Mutations in a minibinder against Haloarcula japonica dihydrofolate reductase

The target was dihydrofolate reductase from Haloarcula japonica.

Target sequence: MKLSLIAAVAANGVIGAGGDIPWQFPEDLTHFKQTTIGHPVIMGRRTFESIRRELGGPLPERLNIVLTTTPHRLPDNVTAVTSTTAALAEAADSDASTAYVIGGATVYKQFLPQADELILTELTAAFDGDTVFPTVDWSCWTETDRTTHSDFDIVKYTRTSSDSE

Starting binder sequence: GPADRRVRLEVRTADGEDVVLEAPASVFEQAFRIARRQNLPSQNIRLRSADGVYHIRADTDRDGDYYPLTLTRRGKPGTARYRIQ

Nothing was measured in the laboratory, and every structure and effect on binding was a computational prediction.

The first step made A31M in the binder's first helix, where the alanine lightly touched target N12. Predicted binding worsened. M31 held no steady contact, and binder Q43 lost its hydrogen bond to the target N12 backbone while settling against target V132. The longer side chain may have crowded the N12 loop. The starting design remained the parent sequence.

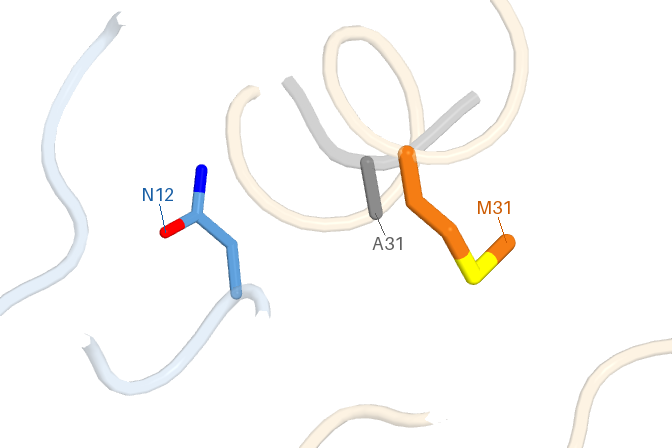
A31M beside target N12, with the old side chain in gray, the new one in orange and target residues in blue. Throughout, dashed lines are the polar contacts of just the one model drawn; some don't hold up in repeat predictions, and the text doesn't count them.

I34K replaced an isoleucine of the same helix that grazed target N12, V14, F127, D128, G129 and V132. The mutation greatly weakened predicted binding and was discarded. No reliable pose was obtained, but a charge was probably poorly tolerated among these partly hydrophobic neighbors.

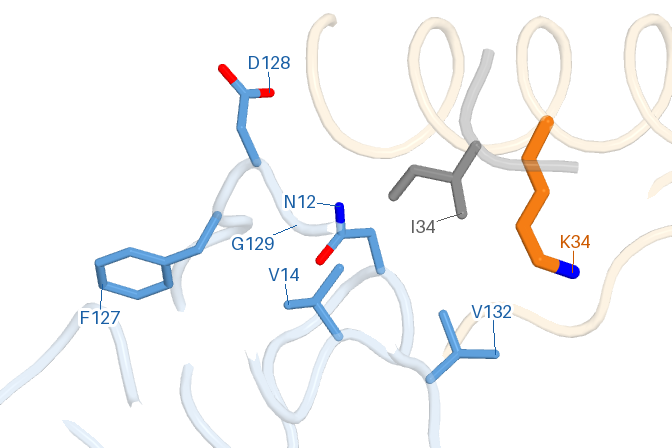
I34K with target N12, V14, F127, D128, G129 and V132.

R48E reversed the charge of a third-strand arginine that formed a salt bridge with target D153. With it in place, the modelled binder engaged the target far worse than the parent sequence did. Its placement was uncertain, though attraction to D153 had presumably become repulsion. R48 was retained.

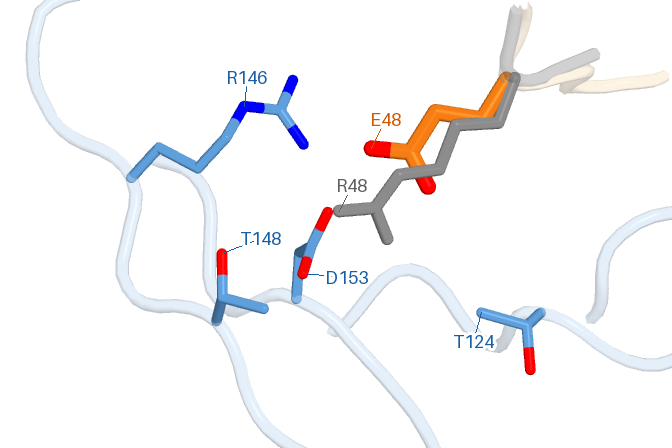
R48E with target T124, R146, T148 and D153.

The next step was A31R+R46H+H55D. Binder A31 lay near target N12. R46, in the third strand, hydrogen-bonded to the backbone of target V9, A10 and L123, paired its own backbone with A11, packed against A11 and E122, and formed a salt bridge with E122. H55, in the fourth strand, rested against target W138 and Y157 and hydrogen-bonded to the latter. Predicted affinity fell steeply, and the set was rejected. No dependable complex emerged and no single mutation could be blamed, although histidine lacks arginine's reach and aspartate has no ring to lay against tryptophan.

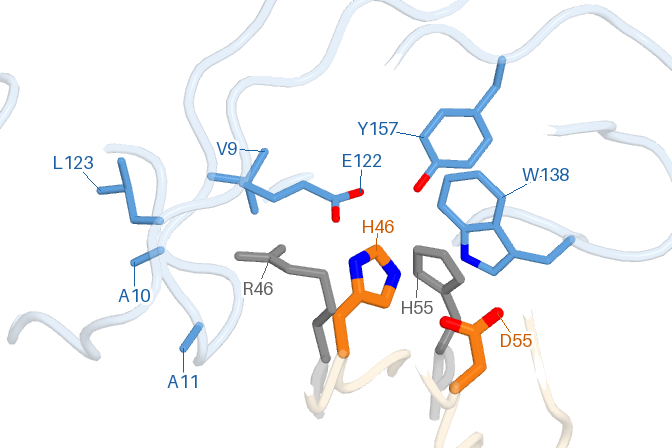
R46H+H55D with target V9, A10, A11, E122, L123, W138 and Y157.

V53E altered a fourth-strand valine in marginal contact with target E122 and R146. The complex was predicted to form about as readily as before. E53 gained a salt bridge with target R146 and a hydrogen bond to Y157, but approached the like charges of target E122 and E143. These effects may have cancelled, and the valine was kept.

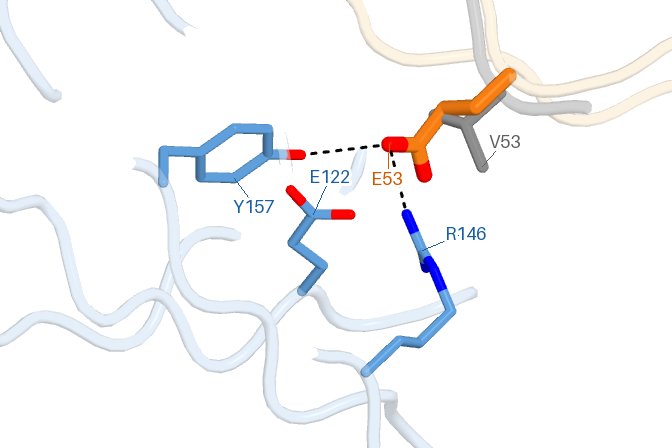
V53E with target E122, R146 and Y157.

The following step examined H55Y, exchanging the histidine that contacted target W138 and Y157 for a larger aromatic residue. Computed binding worsened, and the mutation was dropped. The model could not place this variant with confidence. Tyrosine may have been unable to reproduce histidine's combination of compact packing and a well-positioned hydrogen bond.

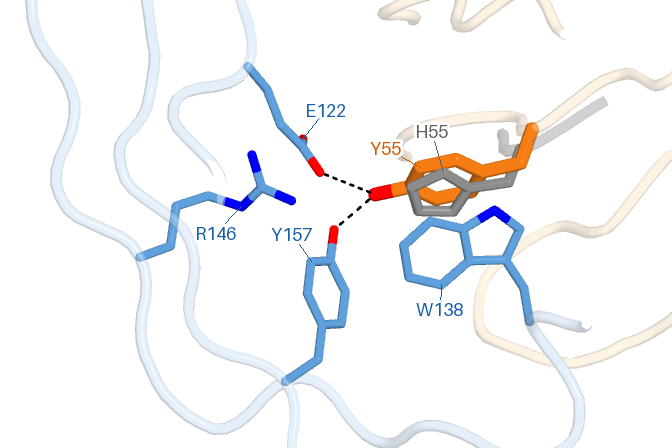
H55Y with target E122, W138, R146 and Y157.

V27I added a methylene group to a first-helix residue that packed against target N12. It strengthened predicted binding and was incorporated into the parent sequence. I27 only brushed target A11, N12 and A126, so the contacts did not clearly explain the gain.

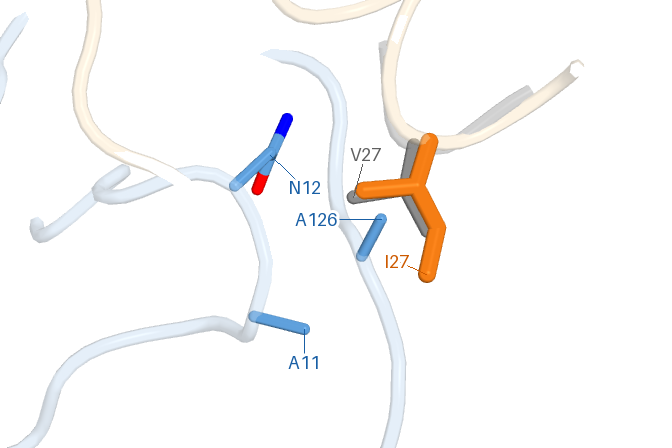
V27I with target A11, N12 and A126.

R46A removed the side chain that, in this parent sequence, bonded to the backbone of target V9 and L123 and paired with E122. The modelled variant engaged the target less well, and R46 was kept. A46 preserved only the backbone hydrogen bond to target A11. Elsewhere, binder I27 packed against target A11, binder V53 against target R146, and binder R48 bonded to the target H149 backbone. These additions apparently could not replace an arginine that held several polar groups at once.

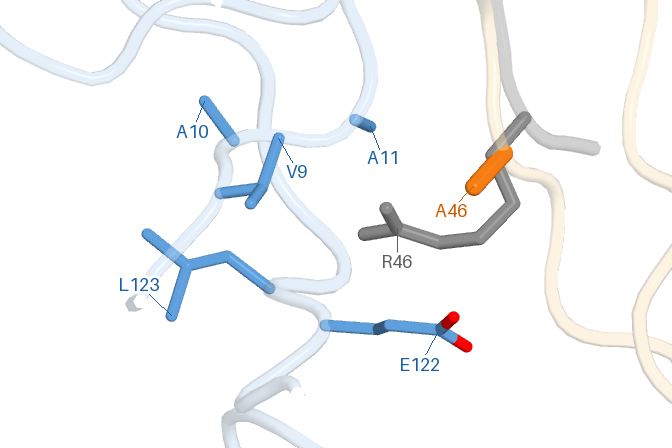
R46A with target V9, A10, A11, E122 and L123.

R37K changed a first-helix arginine that formed a salt bridge with target D128 and a hydrogen bond to the G129 backbone. Predicted affinity was essentially preserved. K37 made no lasting contact, while binder I27 packed against target A11. The arginine's bonds therefore seemed dispensable, at least when a positive charge remained. The parent sequence was unchanged.

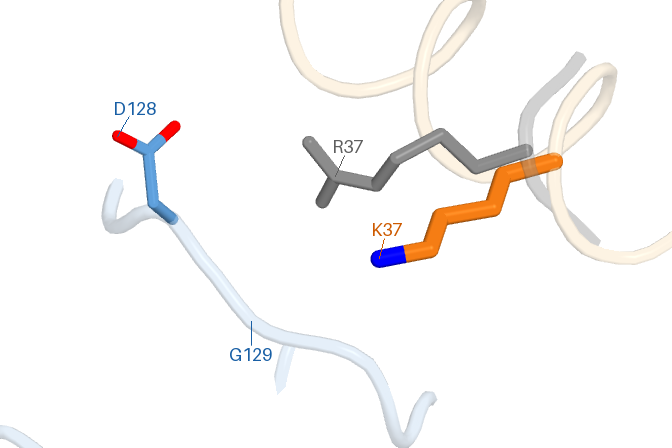
R37K with target D128 and G129.

Q30S shortened a first-helix glutamine that by then only skimmed target N12, A126 and F127. The complex was predicted to form more readily, and the mutation was carried forward. S30 hydrogen-bonded to target N12, and binder I27 packed against target A11. A short hydroxyl side chain probably reached the asparagine with less conformational cost than a flexible glutamine.

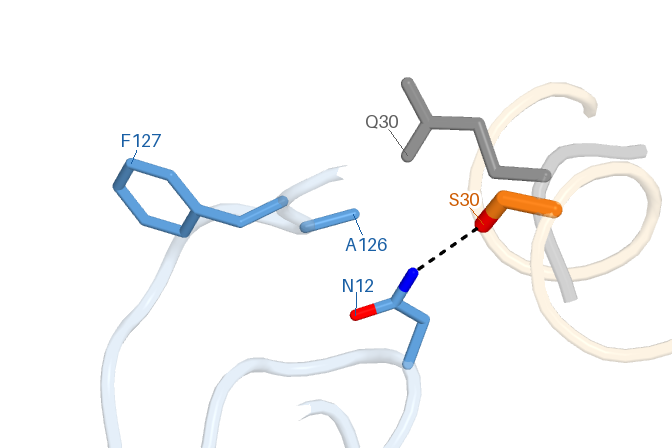
Q30S with target N12, A126 and F127.

I34V+R46E+H55Y was then examined. Binder I34 lightly touched target N12, V14, G129 and V132; R46 bonded to target V9, A11, E122 and L123; and H55 contacted target W138 and Y157. Predicted binding worsened sharply, with no trustworthy pose, and the set was discarded. H55Y had already been unfavorable alone, and E46 would be expected to repel target E122, but the individual contributions could not be separated.

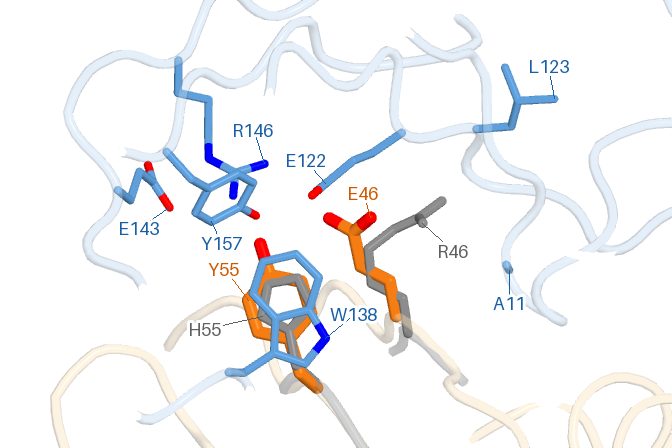
R46E+H55Y, superimposed on the pose of the parent sequence, with target A11, E122, L123, W138, E143, R146 and Y157.

L47V changed a third-strand leucine that had no steady contact with the target. It strengthened predicted binding and joined the parent sequence. V47 also stayed clear of the target, so contacts offered no explanation. Valine's preference for β-strands might have steadied the segment carrying binder R46 and R48.

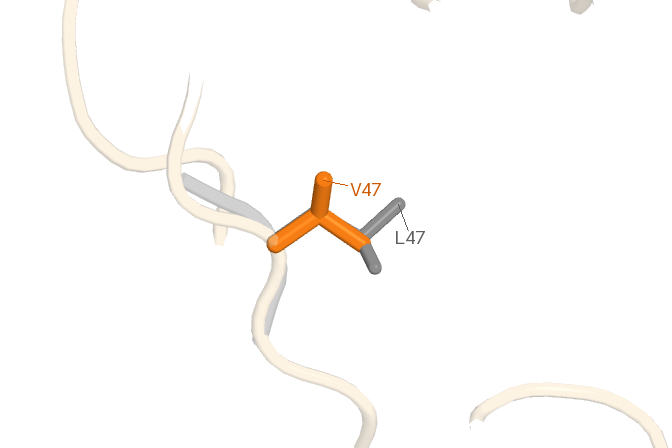
L47V, with no target residue near enough to be drawn.

N44Q+I45M+R57Q altered three lightly engaged residues. In the binder's third strand, N44 grazed target A11, N12, G13, F133, P134 and T135, and I45 grazed A11; in the fourth, R57 just reached target T135. With these mutations, the modelled binder engaged the target better than the parent sequence did, and all three were adopted. Q44 packed against target T135 and hydrogen-bonded to the V136 backbone, M45 packed against target N12, and Q57 remained barely in touch with T135. Binder R46 also regained its bond to the target A10 backbone. Longer reach at positions 44 and 45 may have tightened the fit, although no mutation was tested alone.

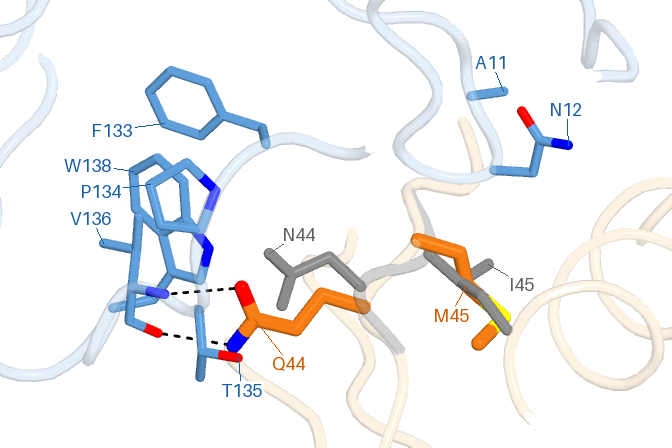
N44Q+I45M with target A11, N12, F133, P134, T135, V136 and W138.

H55V replaced the histidine that packed against target W138 and hydrogen-bonded to Y157. Computed affinity dropped greatly, and H55 was retained. V55 still met W138 but could not bond to Y157. Binder Q44 gained a hydrogen bond to target W138 and binder R48 packed against target T124, whereas binder R37 lost its bond to target G129 and binder R46 lost those to target V9 and A10. Together with H55Y, this suggested that histidine's particular shape and polarity helped to seat the wider interface.

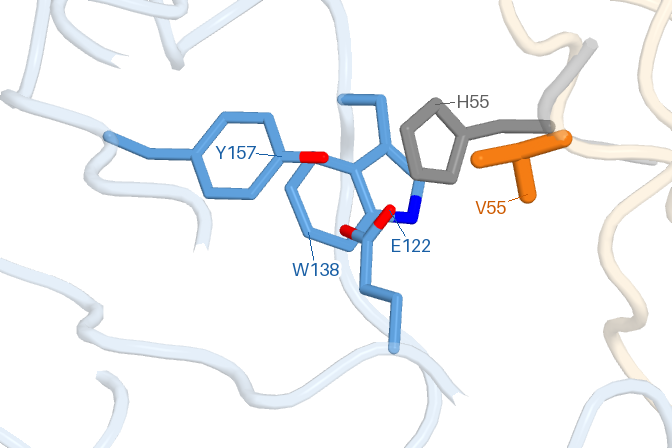
H55V with target E122, W138 and Y157.

A31K lengthened the helix alanine that lightly touched target N12. The complex was predicted to form far less readily, and the mutation was rejected. K31 found no steady partner, and binder R37 lost its hydrogen bond to the target G129 backbone. As with methionine, a long side chain probably disturbed the seating of the helix, with the charge possibly adding to the cost.

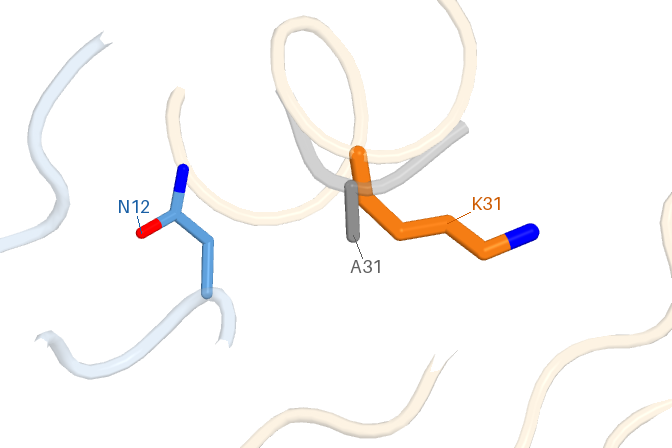
A31K beside target N12.

The best design overall carried V27I+Q30S+N44Q+I45M+L47V+R57Q. It was predicted to bind far better than the starting design, and its interface was modelled with confidence.

Final binder sequence: GPADRRVRLEVRTADGEDVVLEAPASIFESAFRIARRQNLPSQQMRVRSADGVYHIQADTDRDGDYYPLTLTRRGKPGTARYRIQ

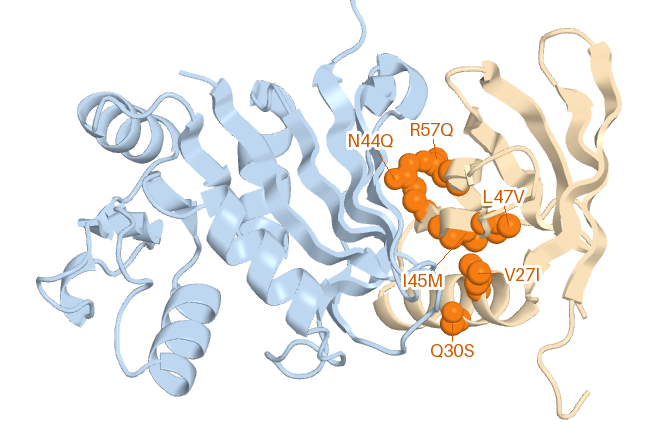
The whole final complex, with the target in pale blue, the binder in pale orange and side chains that differ from the start as orange spheres.

The predictions favored a binder whose strands presented arginine at position 46, for target E122 and the backbone of V9, A10 and L123, and at position 48, for target D153. They favored histidine at 55, against target W138 and Y157, with binder T72 also resting on W138. Around target A11 and N12, the preferred helix had isoleucine at 27, a short hydrogen-bonding serine at 30, a small alanine at 31 and a hydrophobic isoleucine at 34. Binder Q38 and Q43 supplied hydrogen bonds to the backbone of target D130 and N12. Valine was favored at 47, as was the combination of Q44, M45 and Q57, while position 37 tolerated lysine and position 53 tolerated glutamate without gain. The predictions argued against long side chains at 31, lysine at 34, acidic residues facing the target's carboxylates, removal of the arginine at 46, and either tyrosine or valine at 55.